Nanobody substitutions at a helix and strand of PHLDB1

The binder covered a surface of human pleckstrin homology-like domain family B member 1 (PHLDB1) formed mainly by a β-strand and a neighbouring helix, where hydrophobic side chains lay among charged ones. The binder was a 127-residue nanobody. All structures were predicted, and the binding outcomes were computed from their interfaces rather than measured.

Target sequence: SKVCRGYLVKMGGKIKSWKKRWFVFDRLKRTLSYYVDKHETKLKGVIYFQAIEEVYYDHLRSAAKKRFFRFTMVTESPNPALTFCVKTHDRLYYMVAPSAEAMRIWMDVIVTGAE

Starting binder: EVQLVESGGGLVQPGGSLRLSCAASGFDFDLYWMSWVRQAPGKGLEWIGRITTRGSTNYNPSLKSLVTISRDNSKNTLYLQMNSLRAEDTATYYCARDIKFVRNDKTGETTVYMSVWGQGTTVTVSS

Predicted starting complex, target first:
Amino acid sequence: SKVCRGYLVKMGGKIKSWKKRWFVFDRLKRTLSYYVDKHETKLKGVIYFQAIEEVYYDHLRSAAKKRFFRFTMVTESPNPALTFCVKTHDRLYYMVAPSAEAMRIWMDVIVTGAE
Amino acid sequence: EVQLVESGGGLVQPGGSLRLSCAASGFDFDLYWMSWVRQAPGKGLEWIGRITTRGSTNYNPSLKSLVTISRDNSKNTLYLQMNSLRAEDTATYYCARDIKFVRNDKTGETTVYMSVWGQGTTVTVSS
Repeated sequence: SKVCRGYLVKMGGKIKSWKKRWFVFDRLKRTLSYYVDKHETKLKGVIYFQAIEEVYYDHLRSAAKKRFFRFTMVTESPNPALTFCVKTHDRLYYMVAPSAEAMRIWMDVIVTGAE
Repeated sequence: EVQLVESGGGLVQPGGSLRLSCAASGFDFDLYWMSWVRQAPGKGLEWIGRITTRGSTNYNPSLKSLVTISRDNSKNTLYLQMNSLRAEDTATYYCARDIKFVRNDKTGETTVYMSVWGQGTTVTVSS
């Protein structure tokens, strides 16, 4: 499919809390967009494929001391084993998948878009 | 204990084919991207390619026509099929758990984060 849709839990912007967002991966538009909910009526953000620099598994608890020191003010993921990261030029997105199956699907589609 | 064990190496004639296997244990294999890398005698590491959890592949452009990466998630096994082998393909071949994609559009080199890799399997291409 050229489109992948689903809920992911995402670290919020200024207020550091985990928010549930409806994500839409669109290969034709070359965007990863996210909305308040599945009705897709209120867009909260857009990640363009060409802006994606890194996609990786989040191992915050196993990160180097320098990385943990940098994140001392960041709320830990509610499920670190299912957390992955997408880095763009402007920000680092932390995402938590609802299941291992969802995690592998989302990481796969995002990396194939960013390539 | 997290382990990757490569097998299937050996002596092969120029022009021949070989399939390498990588058996994974101690982690959720089907959750991770996997890569193959190789190291020819006296040379640095060379990335061969990566396969996503659902089988999408991306290859080193210089090796793309010679290799095919596949995986069987039900058997926790990664494969590398190599065809039309040449003397310069003589190397130790490693599989690796790939945990990070990094865009590298300026240097032409690919960075592989090998959080887990094995001892390798040696392929010798010789008459």

Residues are numbered sequentially along each chain, without an antibody numbering scheme. Every substitution was in the binder, and each mutant was compared with the parent sequence, meaning the best design up to that point.

1. In this model, T53N/R103Q appeared to leave the binder far worse at binding the target. In the parent sequence, T53 of CDR2 hydrogen-bonded to target D108 and lay against target R104, while R103 of CDR3 bonded to the target backbone at F49, I52 and A114. Glutamine is shorter than arginine and uncharged, so it may have served that site poorly. The mutant could not be placed reliably, however, and neither substitution could be blamed alone.

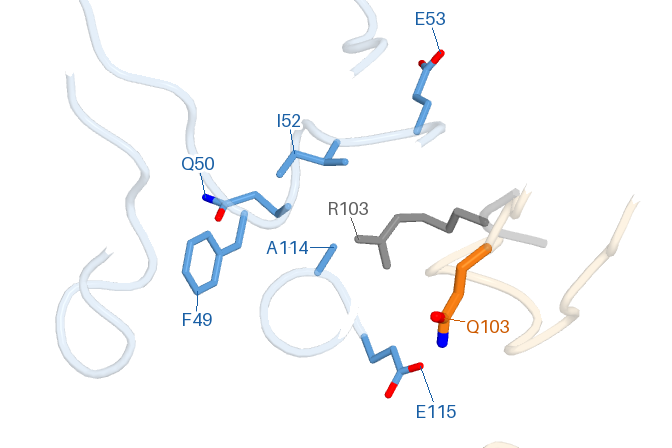
R103Q is shown with the old side chain in gray, the new one in orange, and target residues including F49, I52 and A114 in blue. In every panel, a dashed line is a polar contact in that particular model; the text counts only contacts that most of the models share.

2. The change L31W/T52K made the predicted hold on the target far looser. L31 of CDR1 had rested against target A100 and M103, and T52 of CDR2 had hydrogen-bonded to target D108. Both replacements were much larger and may have crowded the helix, but no dependable arrangement of the complex emerged to confirm this.

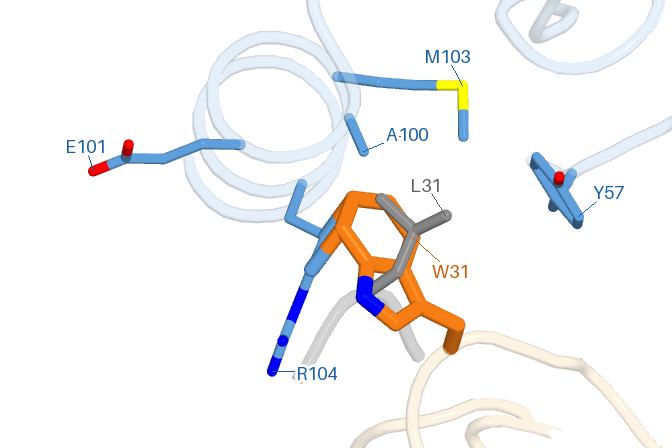
L31W is shown near target Y57, A100, M103 and R104.

3. In the S56T/R103V mutant, the modelled hold was far weaker. S56 of CDR2 had only grazed target T112, whereas binder R103 had reached several target backbone groups. A valine side chain cannot form hydrogen bonds, which made R103V the likelier cause, although the substitutions were not separated and the mutant's position on the target was uncertain.

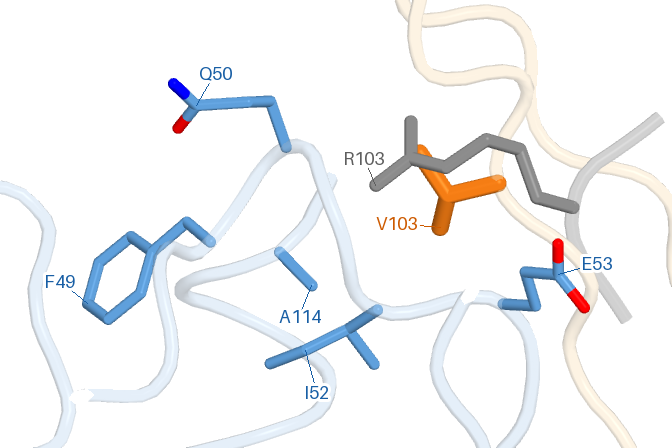
R103V is shown beside target F49, I52, E53 and A114.

4. The predicted affinity conferred by R103K/V112W exceeded that of the parent sequence. Within CDR3, lysine preserved the positive charge and the hydrogen bonds to the backbone of target F49, I52 and A114. Binder V112 had made no consistent contact, but the larger tryptophan reached target V111, plausibly burying more hydrophobic surface. Binder F101, meanwhile, lost its packing against target E54 and V55. The gain could not be assigned to either substitution, and both were carried forward.

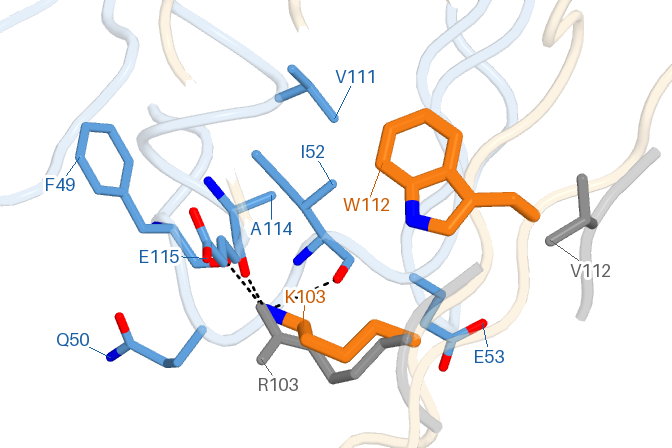
R103K/V112W is shown with target F49, I52, V111 and A114.

5. Y32G/K103R appeared in the model to make binding far worse. Y32 of CDR1 had nestled against target Y57, H59 and L60 and hydrogen-bonded to H59. Glycine removed the entire side chain and probably made the loop more flexible. Since arginine at binder position 103 had been accommodated in the starting design, suspicion fell on Y32G, but there was no trustworthy complex to inspect.

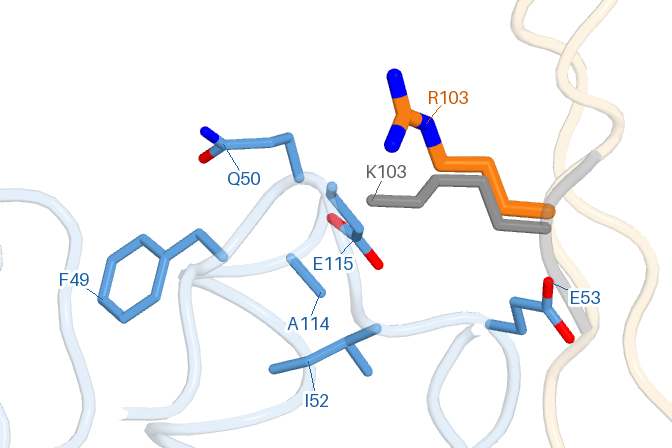
K103R is shown among target F49, I52, E53 and A114.

6. With W33K, the computed hold became far looser. W33 of CDR1 had bridged the target's strand and helix, touching V55, Y57, M107 and V111 and hydrogen-bonding to D108. The mutant found no well-defined binding position. A flexible, charged lysine was presumably a poor substitute for a broad aromatic ring on this largely hydrophobic patch.

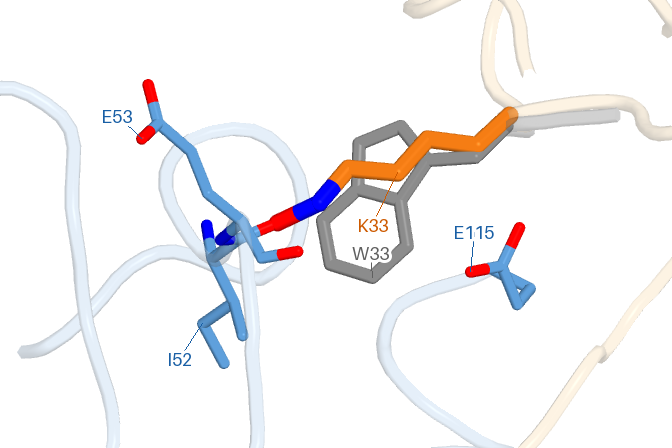
W33K is shown with target I52, E53 and E115, with the old binder overlaid on the new pose.

7. In the Y32F mutant, the predicted hold was far weaker. Removing the tyrosine hydroxyl eliminated the hydrogen bond to target H59, and the ring kept only target L60 of its former partners. Next door, binder W33 lost its contact with target V55 and its backbone hydrogen bond to target Y57, although another bond to Y57 appeared. The hydroxyl therefore seemed to help position CDR1 as a whole.

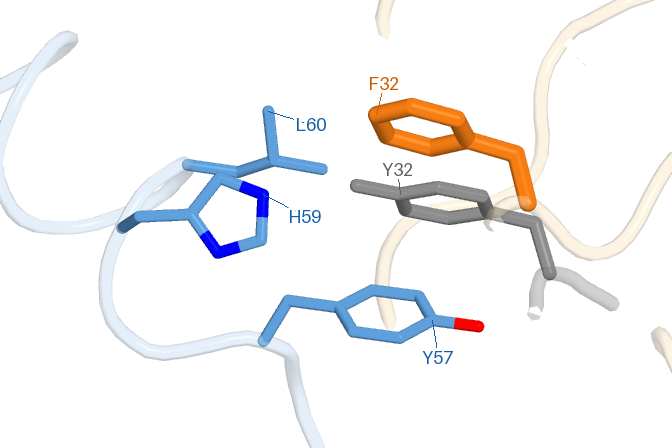
Y32F is shown with target Y57, H59 and L60.

8. The computed affinity conferred by S115N far exceeded that of the parent sequence. This CDR3 residue made only glancing contact with target L60, whether serine or asparagine, so the contacts did not explain the gain. An effect of the amide on loop shape was one possibility. S115N joined R103K/V112W in the parent sequence.

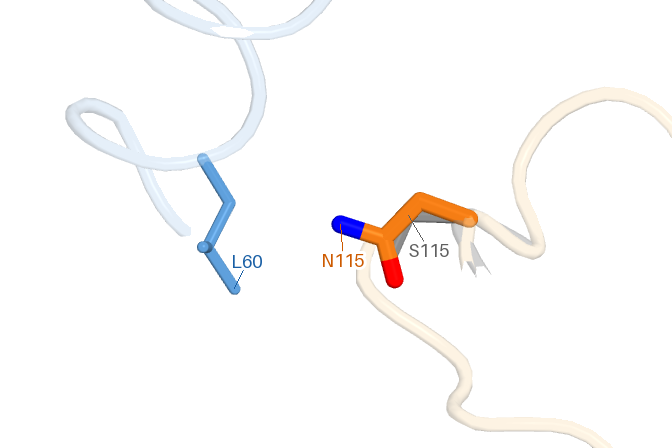
S115N is shown beside target L60.

9. In this model, D105A appeared to leave binding far worse. D105 of CDR3 had no persistent target partner, and alanine merely brushed target E53. Farther away, binder W33 lost contacts with target V55 and Y57, while binder D30 gained a salt bridge to target R104. The loss may have reflected a shift in how the binder sat, since the local contacts did not account for it.

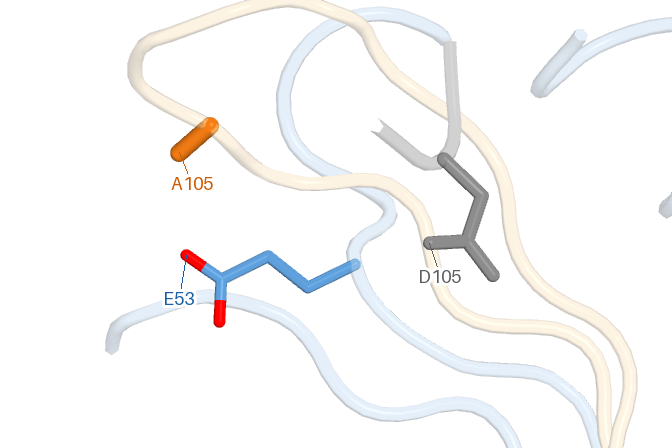
D105A is shown near target E53, with the old binder superimposed on the new pose.

10. The effect of K100I was a far looser predicted hold. K100 of CDR3 had formed a salt bridge with target E54 while lying along target Y56. Isoleucine still touched Y56 and reached target R61, but had no charge to offer E54. Binder W33 also lost its packing against target V55, Y57 and M107. The charge pair may thus have helped align the binder along the strand.

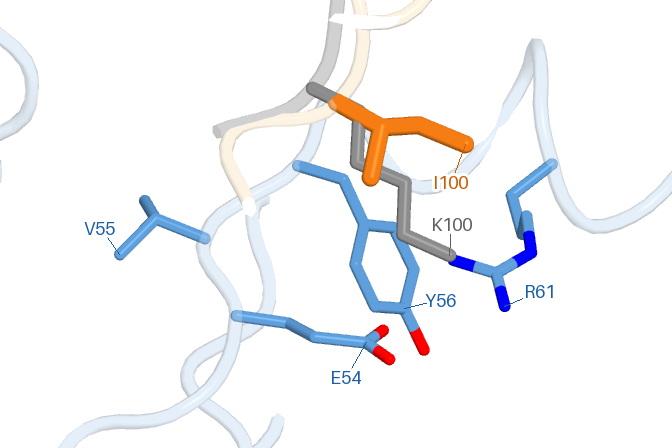
K100I is shown with target E54, Y56 and R61.

11. In the D105H mutant, the modelled hold was stronger. Where aspartate had made no lasting contact, histidine leaned against target Q50 and hydrogen-bonded to the backbone of Q50 and I52. Binder K103 gave up its bonds to the backbone of target F49, I52 and A114, so the gain came with a trade. Histidine's ring can both pack and donate a hydrogen bond, which may explain its advantage over aspartate and alanine. D105H was carried forward.

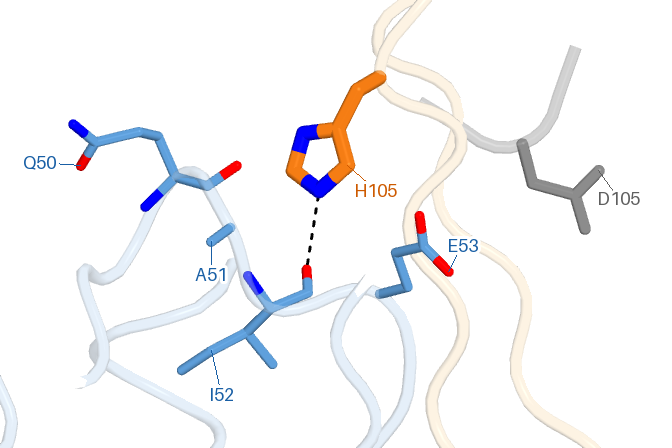
D105H is shown with target Q50, I52 and E53, with the old binder laid over the new pose.

12. The predicted affinity with R54M roughly equalled that of the parent sequence. R54 of CDR2 had touched target I105 and formed a salt bridge with target D108. Methionine lost both interactions, but packed against D108 and retained the hydrogen bond from its own backbone to that residue. Binder T52 also gained a bond to D108. The salt bridge thus seemed replaceable, though the parent sequence kept R54.

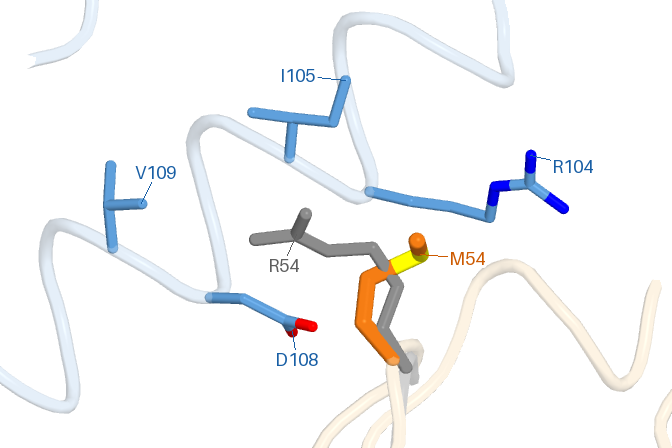
R54M is shown beside target R104, I105 and D108.

13. K100M/W112A appeared in the model to leave the binder worse at binding. Methionine contacted target E54, Y56 and R61 but could not preserve the salt bridge to E54, and alanine lost tryptophan's contact with target V111. Either loss could have contributed. The decline was milder than with K100I, perhaps because unbranched methionine better imitated the shape of lysine, although the parent sequences differed.

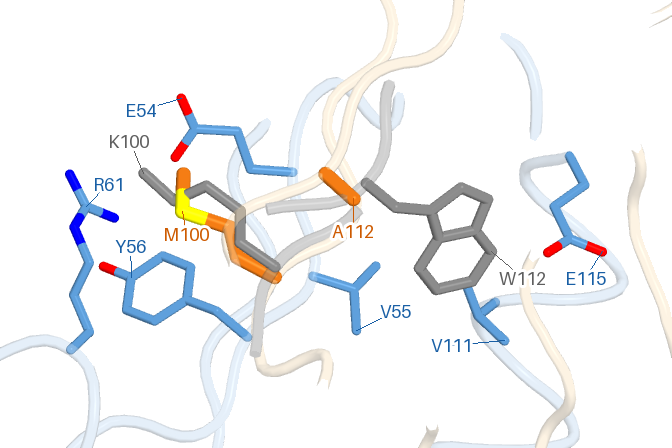
K100M/W112A is shown with target E54, Y56, R61 and V111.

14. The change T53Y made the computed hold far looser. The small threonine had hydrogen-bonded to target D108 and to the backbone of target R104. Tyrosine spread across target R104, I105 and D108 without making those bonds, and binder W33 lost contacts with target V55 and Y57. The bulky ring probably disturbed a close polar fit against the helix.

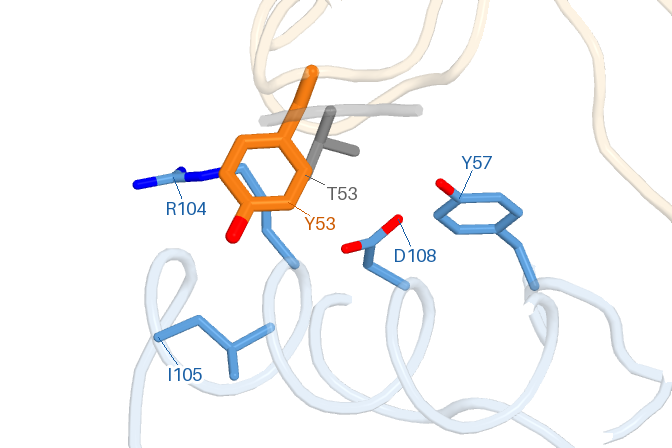
T53Y is shown with target Y57, R104, I105 and D108.

The best design overall carried R103K/D105H/V112W/S115N. It was predicted to bind far better than the starting binder, and its interface was modelled with confidence.

Final binder: EVQLVESGGGLVQPGGSLRLSCAASGFDFDLYWMSWVRQAPGKGLEWIGRITTRGSTNYNPSLKSLVTISRDNSKNTLYLQMNSLRAEDTATYYCARDIKFVKNHKTGETTWYMNVWGQGTTVTVSS

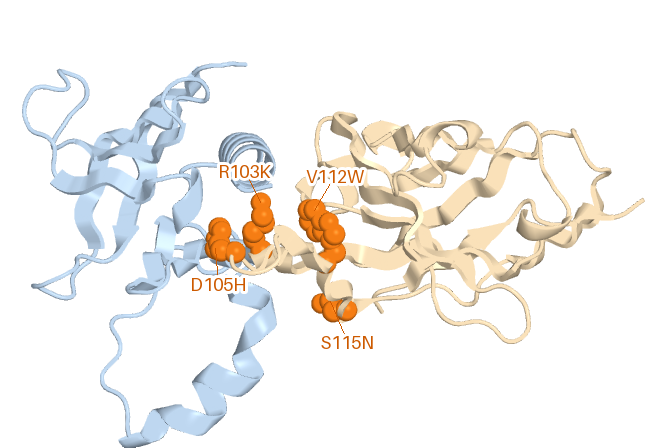
The final complex is shown with the target in pale blue, the binder in pale orange, and side chains that differ from the start as orange spheres.

The predictions favored a binder that engaged the strand and helix together. In CDR1, they favored tryptophan at position 33 over the target's hydrophobic V55, Y57, M107 and V111, and tyrosine at 32, with its hydroxyl available to target H59. In CDR2, they favored a small, hydrogen-bonding threonine at 53 beside target D108, whereas position 54 accepted arginine or methionine.

In CDR3, binder I99, F101 and K103 paired backbone to backbone with target Y57, V55 and E53. Around this pairing, the predictions favored lysine at 100 opposite target E54, histidine at 105 near target Q50 and I52, and asparagine at 115 for reasons the contacts left unclear. Lysine at 103 and tryptophan at 112 were favored as a pair. The models argued against removing the ring at binder position 33, the hydroxyl at 32 or the charge at 100, and against a bulky ring at 53 or alanine at 105. Uncharged residues at 103 and larger ones at 31 and 52 also fared poorly, although only double mutants tested them.